# Side-chain substitutions in an antibody Fv against a Sporomusaceae CC/Se motif protein

The target, a CC/Se motif family (seleno)protein from Sporomusaceae or possibly one domain of it, has the sequence: MLTFTEPARSLAREKKKPVYLEMAPIINECCFAMRESPAVRFGEPRDKSLYQLASIEGLSVYVPKELPDIPLKINVRNILGWKTLFVEGWKLA

The starting design is an antibody Fv of 223 residues: VH: QVQLLESGAELARPGASVKLSCKASGYSVGDGIWQWVRQRPGQGLEWIGAIDADTDEIRYSQKFKGKATLTADTSSSTASMQLSSLASEDSAVYYCARIVNLGEYWGQGTSVTVSS VL: DIQMTQSPSSLSASLGGKVTITCKANQDIRKGLAWYQHKPGKGPRLLIYYASTLASGISSRFSGSGSGRDYSFSISNLEPEDAATYYCLQYWSTATTFGGGTKLEIK

Co-folded model of the target and the binder:
Amino acid sequence: MLTFTEPARSLAREKKKPVYLEMAPIINECCFAMRESPAVRFGEPRDKSLYQLASIEGLSVYVPKELPDIPLKINVRNILGWKTLFVEGWKLA
Amino acid sequence: QVQLLESGAELARPGASVKLSCKASGYSVGDGIWQWVRQRPGQGLEWIGAIDADTDEIRYSQKFKGKATLTADTSSSTASMQLSSLASEDSAVYYCARIVNLGEYWGQGTSVTVSS
Amino acid sequence: DIQMTQSPSSLSASLGGKVTITCKANQDIRKGLAWYQHKPGKGPRLLIYYASTLASGISSRFSGSGSGRDYSFSISNLEPEDAATYYCLQYWSTATTFGGGTKLEIK
């Protein structure tokens, strides 16, 4: 289940663009495969066939078909003076 | 791992323009913010500006407005800076950086020499 | 643009010692301050952001503090690799500004 904090919803509305979650590459280490947290980006993904377009809390969101069905929350953070969106709740499993 | 690959050294005449580029390699780390910094010989670091590649928001140091023009292309993971009306004081080493999530990645520096 | 006054401009210190560098802004920057290390032939390296938060992978020998206009940065247990020029950078305003730098030599 994917949700947004109120600041994240406000930032997304301000940008007036859809949001998509860009999956990190799979990292193979000896006997394990793992992925880091997805990036949250504004705009449309290049290959829309990998995504399902959804309306989440009034926002247009491209959700990757391979996104795990776990509780995820999109929040805002400040990176050296830039407000960006990021995913909370990502667990390496 | 992310690496930044910068364009090569530039030699230019006064009044000319040059375009420096910086490309992220490795796996996707998102769009991030690109920033540009320079260091003139014997001087400290000077911040030039930054661009958000996804939103096209651009920020400039007042000193570099009209001197520097920033662009970015998310499809190629490349940021560029054009320096116009070059003068001898623009001779410097120029650095690009990409700020992605909680990480910051820097280039090794690109030399620009302006001589007559 | 916000002006940053960094002190001292240079200093020398002994291995295993401790040094402290200061930056003063000409207005309140609300802890929107970072510290960078720069060595010749390499890109700058982020050490500290938000005045006191260590960047990922940075030794706890580096520390920062301050608020308002006045900020400090310290390196403890100096190692030969700490010889570099150090810069503060304010990012409170949209036009980010570096301090003048402090060249650290290790005796």

Numbering runs sequentially along each chain. Binder residues are labelled heavy or light, and unlabelled residues belong to the target.

The site spans strands, loops and a helix of the target. In the starting complex, heavy CDR-H2 faces Lys15, Lys17, Arg41 and Phe42, and joins heavy Ile33 around Trp82. Heavy CDR-H3 and light CDR-L3 meet Leu80, heavy CDR-H1 reaches Pro25, and the heavy framework hydrogen-bonds to Arg46.

All structures and binding outcomes here are computed, and none comes from an assay. Each variant is built on and compared with the working design, the best one so far.

## 1. Light Tyr91Gln

Light Tyr91, in CDR-L3, rests against the target's loop residue Leu80. Next to the working design, the glutamine variant is predicted to bind far worse and is dropped. No reliable complex emerges. A flexible, polar amide probably covers leucine less well than an aromatic ring does.

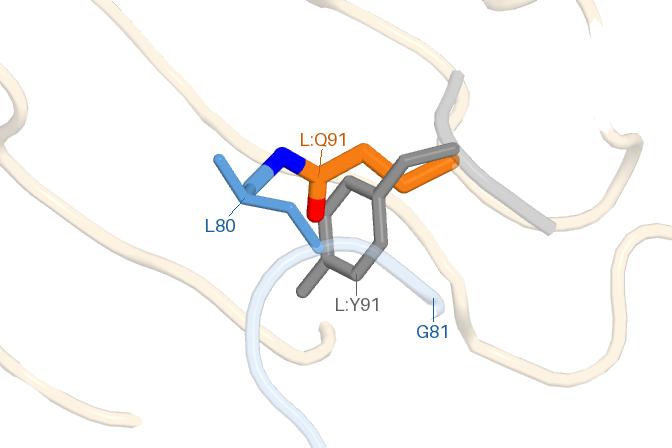
Light Tyr91Gln beside Leu80 and Gly81, with the old side chain gray, the new one orange and target residues blue. Each close-up shows one of several predicted models, with close polar atoms joined by dashes; only those that persist from model to model count as bonds in the text.

## 2. Heavy Asp54Arg

Heavy Asp54, in CDR-H2, forms a salt bridge with Arg41 and a backbone hydrogen bond to Lys17. The predicted outcome for arginine is a large loss, and aspartate stays. The variant cannot be placed with confidence, plausibly because it sets a positive charge against a positive patch.

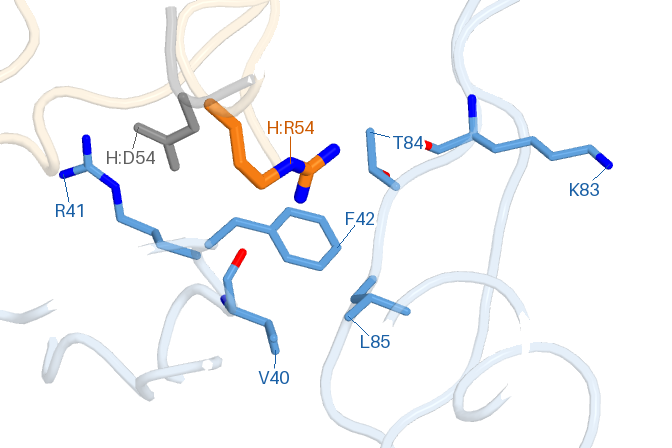
Heavy Asp54Arg, laid onto the earlier pose, near Val40, Arg41 and Phe42.

## 3. Heavy Asp31Phe/Ala50Tyr/Glu57Asp

Heavy Asp31, in CDR-H1, grazes Arg41. In CDR-H2, heavy Ala50 and Glu57 contact Trp82, and the glutamate also pairs with Lys15. With these substitutions in place, the binder is expected to bind much more loosely, so none is kept. Its position is uncertain. The new rings may crowd the interface, or the shorter acid may fall short of Lys15.

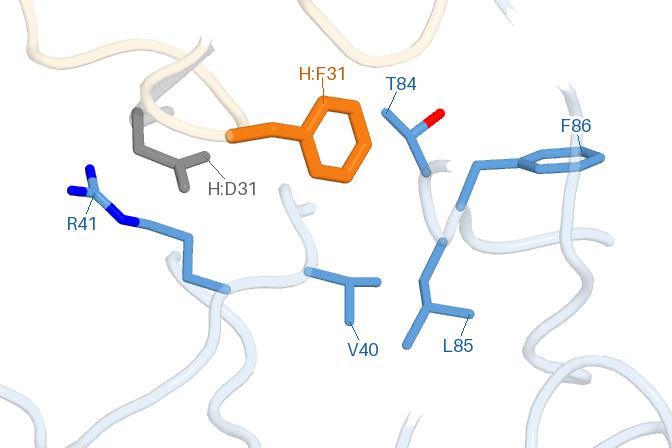
Heavy Asp31Phe near Val40, Arg41, Thr84 and Phe86.

## 4. Heavy Asp31Pro

This variant alters only heavy Asp31, with its marginal contact to Arg41. Computationally, it binds favorably compared with the working design, and it takes over that role. The proline lies against Thr84. Its compact ring likely adds nonpolar contact and may stiffen CDR-H1, while the acid it replaces made no salt bridge.

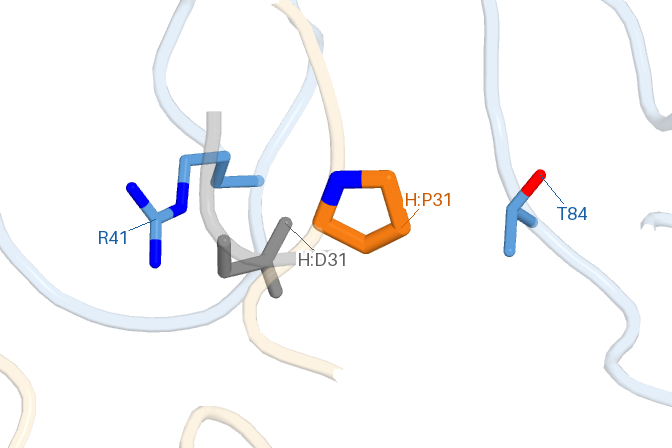
Heavy Asp31Pro with Arg41 and Thr84.

## 5. Heavy Tyr27Asn/Pro31Leu/Thr55Asn/Glu57Lys

Heavy Tyr27 now covers Glu22, Ala24 and Pro25 and hydrogen-bonds to the Glu22 backbone. Heavy Pro31 touches Thr84, heavy Thr55 touches Lys15 and Phe42, and heavy Glu57 pairs with Lys15 and meets Trp82. Next to the working design, the variant binds far worse in the prediction and is discarded.

Heavy Asn27, Leu31 and Lys57 find no stable partner, heavy Asn55 keeps only Lys15, and the heavy Ser75 bond to Arg46 disappears. Lost packing and the charge reversal beside Lys15 could both contribute.

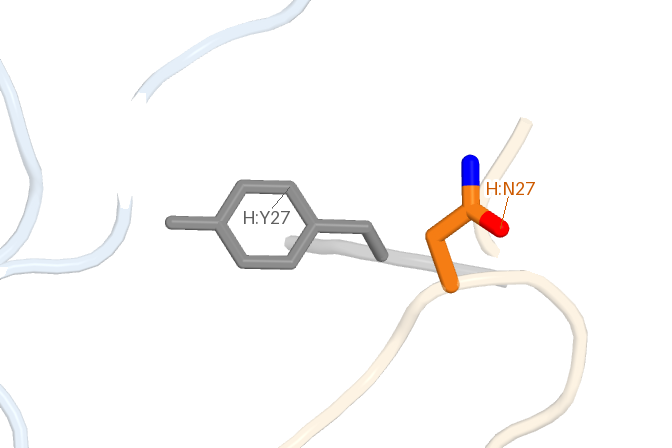
Heavy Tyr27Asn, with the old binder laid onto the new pose and no target residue close enough to draw.

## 6. Heavy Tyr27Phe/Ile33Tyr and light Tyr91Ser

Heavy Tyr27 lies along Glu22, Ala24 and Pro25, heavy Ile33 against Trp82, and light Tyr91 against Leu80 and Gly81. The computed outcome is a large loss, leaving the working design unchanged. No dependable binding geometry results. Removing the ring over Leu80 is a plausible cause, given variant 1, although either heavy substitution may share the blame.

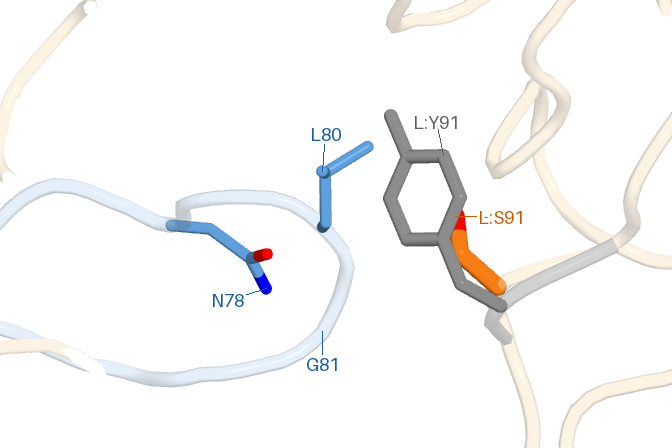
Light Tyr91Ser, laid onto the earlier pose, near Asn78, Leu80 and Gly81.

## 7. Heavy Asp54Leu

In the working design, heavy Asp54 pairs with Arg41 and leans on Phe42. With leucine here, the binder is predicted to bind much more loosely, and the substitution is rejected. Leucine only brushes Lys17 and Arg41. Contacts from heavy Thr55 to Phe42, heavy Glu57 to Lys15 and heavy Ser75 to Arg46 also vanish, suggesting that the acid anchors its surroundings.

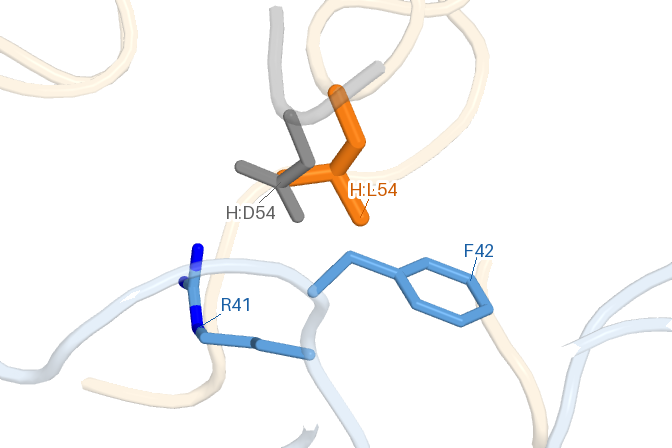
Heavy Asp54Leu with Arg41 and Phe42.

## 8. Heavy Ile51Phe/Thr55Arg/Glu57Pro/Arg59Lys

All four positions lie in CDR-H2. Heavy Ile51 skims Trp82, and heavy Thr55 meets Lys15 and Phe42. Heavy Glu57 and Arg59 both contact Trp82, while binding Lys15 and the Gly81 backbone respectively. Computationally, the variant binds very unfavorably compared with the working design and is set aside.

The model settles on no clear arrangement. Adding a cation and removing an acid near Lys15 probably hurts, and proline may distort the backbone.

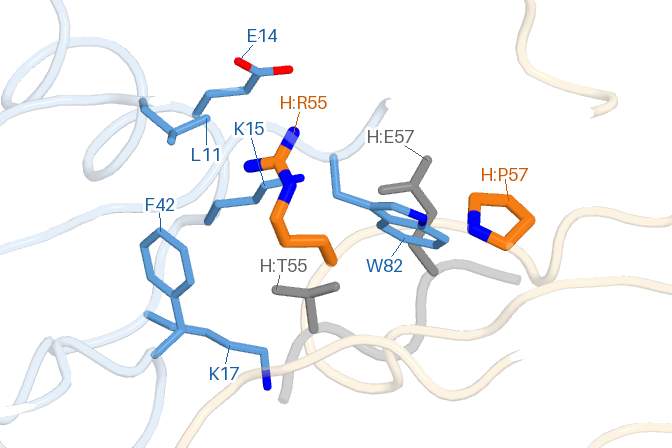
Heavy Thr55Arg/Glu57Pro, laid onto the earlier pose, near Lys15, Lys17, Phe42 and Trp82.

## 9. Heavy Tyr27Trp/Val29Ser/Arg98Lys/Asn101Ile

In CDR-H1, heavy Tyr27 covers Glu22, Ala24 and Pro25, and heavy Val29 touches Ala39. In CDR-H3, heavy Arg98 sits near the like-charged Arg41, and heavy Asn101 lightly meets Pro38, Ala39, Arg77 and Ile79. The variant is predicted to bind about as well as the working design, which is retained.

Heavy Trp27 hydrogen-bonds to Glu22 and spreads further, onto Met23, Pro38 and Ala39. Heavy Ser29 keeps Ala39, heavy Ile101 settles against Arg77 and Ile79, and heavy Lys98 remains near Arg41. The contacts do not explain why broader packing brings no gain.

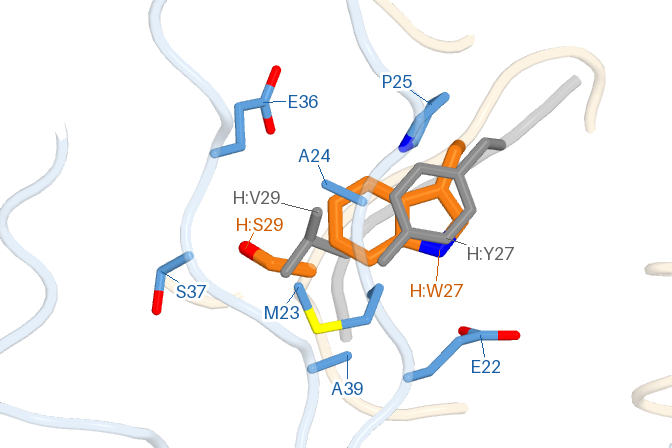
Heavy Tyr27Trp/Val29Ser with Glu22, Met23, Ala24, Pro25 and Ala39.

## 10. Heavy Gly32Phe/Thr55Arg and light Tyr91Asp

Heavy Gly32, in CDR-H1, is at the edge of contact with Arg41. Heavy Thr55 meets Lys15 and Phe42, and light Tyr91 meets Leu80 and Gly81. The modelled outcome is a large loss, and nothing is carried forward.

The binder shifts. Heavy Arg55 moves to Trp82 and the Lys83 backbone, heavy Phe32 still only grazes Arg41, and light Asp91 touches Leu80 and forms a backbone bond with Gly81. New contacts to Ile79, Leu80 and Trp82 apparently fail to offset losses that include the Lys15 salt bridge and the heavy Arg59 bond to Gly81.

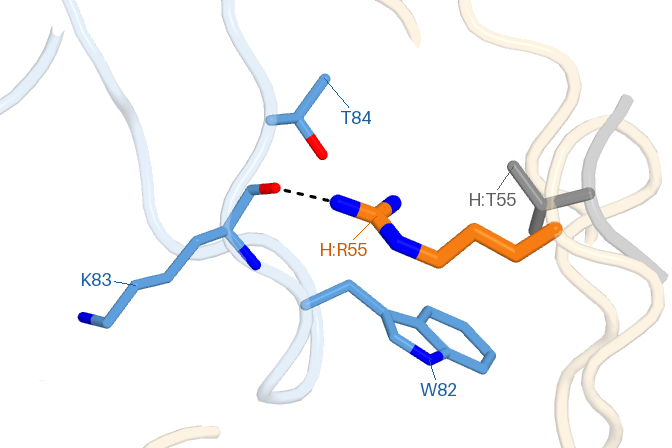
Heavy Thr55Arg, with the old binder laid onto the new pose, near Trp82, Lys83 and Thr84.

## 11. Heavy Asp54Glu

This substitution lengthens the acid that pairs with Arg41 and touches Phe42. With glutamate in place, the binder is expected to bind about as before, and aspartate stays. The salt bridge survives, and hydrogen bonds form to Lys17 and the Phe42 backbone, while heavy Val29 loses Ala39. Charge seems to matter more here than length.

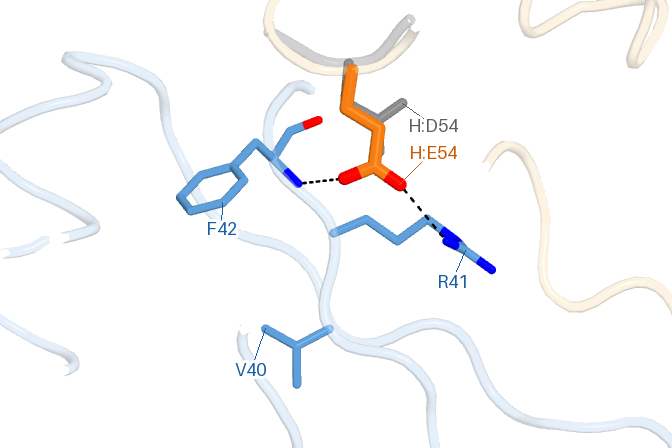
Heavy Asp54Glu with Val40, Arg41 and Phe42.

## 12. Heavy Asp54Asn

Asparagine keeps the shape of heavy Asp54 but removes the charge facing Arg41. Computationally, the variant binds much less favorably than the working design and is dropped. A hydrogen bond to Arg41 replaces the salt bridge, and contacts from heavy Glu57 to Lys15, heavy Ser75 to Arg46 and heavy Glu104 to Leu80 are lost. Together with arginine, leucine and glutamate, this points to negative charge as the requirement.

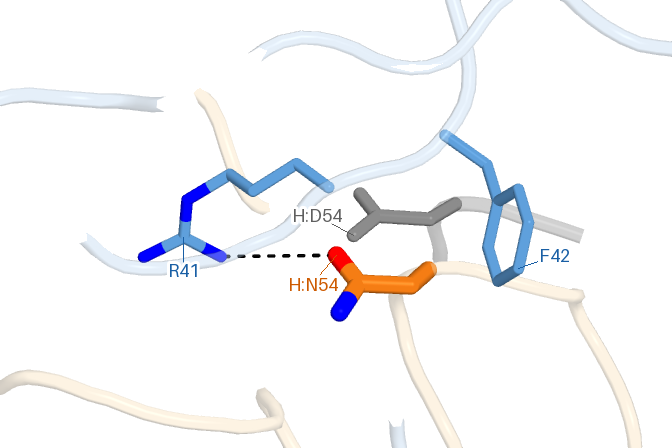
Heavy Asp54Asn with Arg41 and Phe42.

## 13. Heavy Ala50Met

Heavy Ala50 presents a methyl group to Trp82. Next to the working design, the methionine variant is predicted to bind far worse, so alanine remains. Methionine still touches Trp82, but heavy Asp54 loses Phe42 and heavy Glu104 loses Leu80. The space probably suits only a small residue, consistent with the tyrosine in variant 3.

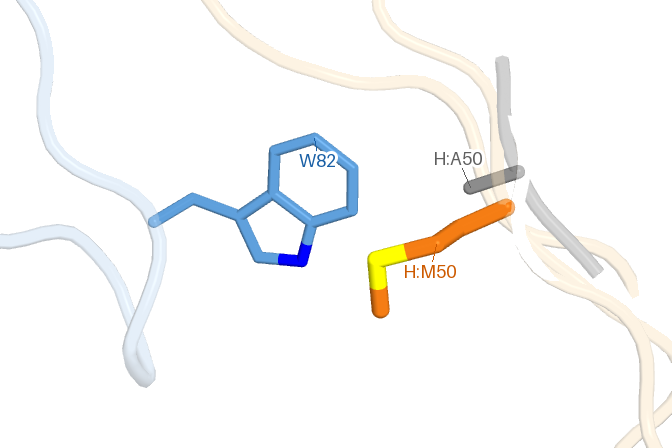
Heavy Ala50Met against Trp82.

## 14. Heavy Val29Thr/Ile99Phe and light Tyr91Leu

Heavy Val29 contacts Ala39, heavy Ile99 in CDR-H3 contacts Ile79, and light Tyr91 contacts Leu80 and Gly81. The predicted outcome is a large loss, and the working design stands.

Heavy Thr29 switches to Ala24, heavy Phe99 spans Ile79, Leu80 and Trp82, and heavy Pro31 gains Ile79. However, light Leu91 keeps only Leu80, which heavy Glu104 no longer reaches. Losing the light-chain ring may again be costly, though this variant does not isolate it.

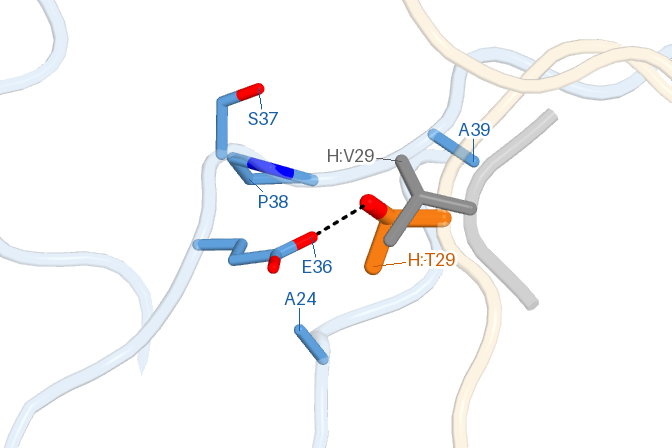
Heavy Val29Thr near Ala24, Pro38 and Ala39.

## 15. Heavy Asp52Tyr/Leu102Glu and light Gly32Asn

Heavy Asp52, in CDR-H2, lies against Trp82. Neither heavy Leu102 in CDR-H3 nor light Gly32 in CDR-L1 has a lasting target contact. With these substitutions, the binder is predicted to bind more tightly, and it becomes the working design.

Heavy Tyr52 reaches Phe42, Trp82 and Thr84. Heavy Glu102 stays clear of the target, and light Asn32 skims Asn78. Heavy Asp54 gains a bond to the Phe42 backbone, while heavy Glu57 loses Trp82. An aromatic ring should suit this patch better than an acid, but its share of the gain is unresolved.

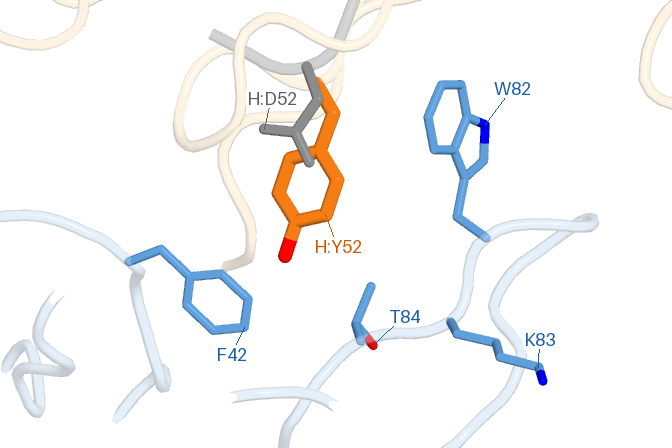
Heavy Asp52Tyr among Phe42, Trp82, Lys83 and Thr84.

## 16. Heavy Gly32Lys/Gln35Lys/Tyr52Trp/Asp54Arg

Heavy Gly32 and Gln35 lightly touch Arg41 and Leu80, respectively. Heavy Tyr52 contacts Phe42, Trp82 and Thr84, and heavy Asp54 engages Arg41 and Phe42. Computationally, the variant binds very unfavorably compared with the working design and is rejected. Its placement is unreliable. Heavy Asp54Arg was damaging alone, and lysine near Arg41 may add repulsion.

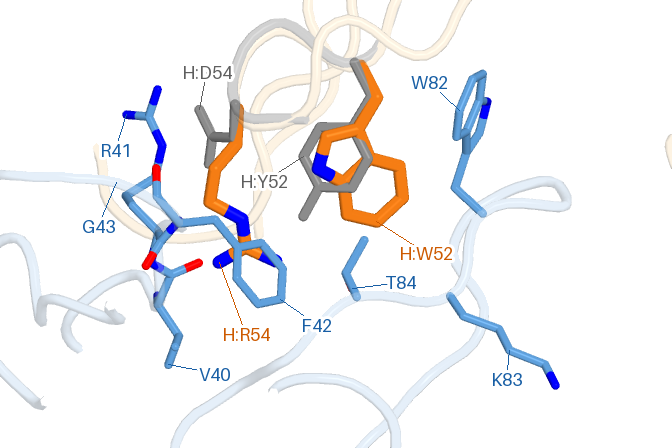
Heavy Tyr52Trp/Asp54Arg, laid onto the earlier pose, near Arg41, Phe42, Trp82 and Thr84.

## 17. Heavy Asp54Tyr/Asp56Pro/Ile99Pro

Heavy Asp54 holds Arg41 and Phe42, its neighbor heavy Asp56 has no consistent partner, and heavy Ile99 touches Ile79. Next to the working design, the variant is expected to bind far worse and is not kept. No credible complex is obtained. Removing the acid facing Arg41 could suffice, and the prolines may also reshape their loops.

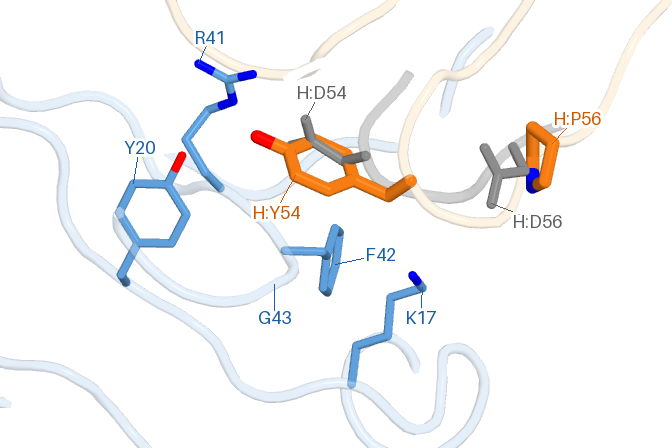
Heavy Asp54Tyr/Asp56Pro, laid onto the earlier pose, near Lys17, Tyr20, Arg41 and Phe42.

## 18. Heavy Ser28Ile/Val29Leu/Gly32Glu/Gly103Arg

In CDR-H1, heavy Ser28 grazes Glu22, heavy Val29 contacts Ala24, Pro38 and Ala39, and heavy Gly32 just reaches Arg41. Heavy Gly103, in CDR-H3, makes no regular contact. The predicted outcome is a gain, and the variant becomes the working design.

Heavy Glu32 forms a salt bridge with Arg41, and heavy Leu29 lies against Glu22, Ala24 and Ala39. Heavy Ile28 and Arg103 do not engage the target steadily. Heavy Tyr27 gains a hydrogen bond to Glu22, and the heavy Gly30 backbone bonds to Glu22 and Arg41, while heavy Tyr52 and Asp54 give up some contact around Arg41 and Phe42. The added acid and a better-seated CDR-H1 are likely contributors, though no substitution is tested alone.

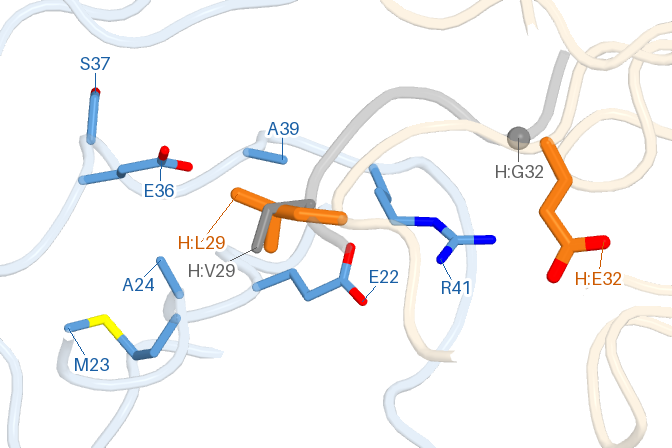
Heavy Val29Leu/Gly32Glu with Glu22, Ala24, Ala39 and Arg41.

## The resulting design

Variant 18 is the best design overall, with the sequence: VH: QVQLLESGAELARPGASVKLSCKASGYILGPEIWQWVRQRPGQGLEWIGAIYADTDEIRYSQKFKGKATLTADTSSSTASMQLSSLASEDSAVYYCARIVNEREYWGQGTSVTVSS VL: DIQMTQSPSSLSASLGGKVTITCKANQDIRKNLAWYQHKPGKGPRLLIYYASTLASGISSRFSGSGSGRDYSFSISNLEPEDAATYYCLQYWSTATTFGGGTKLEIK

It carries heavy Ser28Ile/Val29Leu/Asp31Pro/Gly32Glu/Asp52Tyr/Leu102Glu/Gly103Arg and light Gly32Asn. It is predicted to bind far better than the starting design, and its interface is modelled with confidence.

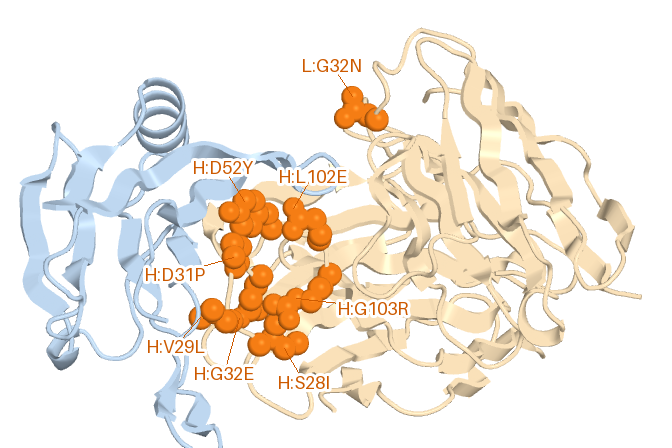
The whole complex, with the target pale blue, the binder pale orange and side chains that differ from the start as orange spheres.

## What the target wants from a binder

The predictions favor acids facing the target's basic patch. The clearest case is heavy position 54, opposite Arg41, where aspartate or glutamate serves and the neutral or positive replacements tried fare far worse. In the best design, heavy Glu32 also pairs with Arg41, heavy Asp56 with Lys17 and heavy Glu57 with Lys15.

Around Trp82, Thr84 and Leu80, the predictions favor closely fitted packing: a small residue at heavy position 50, proline at heavy position 31 and tyrosine at light position 91. Heavy Tyr52 and Leu29 add aromatic and aliphatic cover, though each arrives with other substitutions. Heavy Tyr27, Ile33, Thr55, Arg59 and Ile99 complete the main contacts, without individual tests.

The changes to avoid, on these predictions, are removing the charge at heavy position 54, adding cations near Lys15 or Arg41, enlarging heavy Ala50 and stripping the ring from light Tyr91.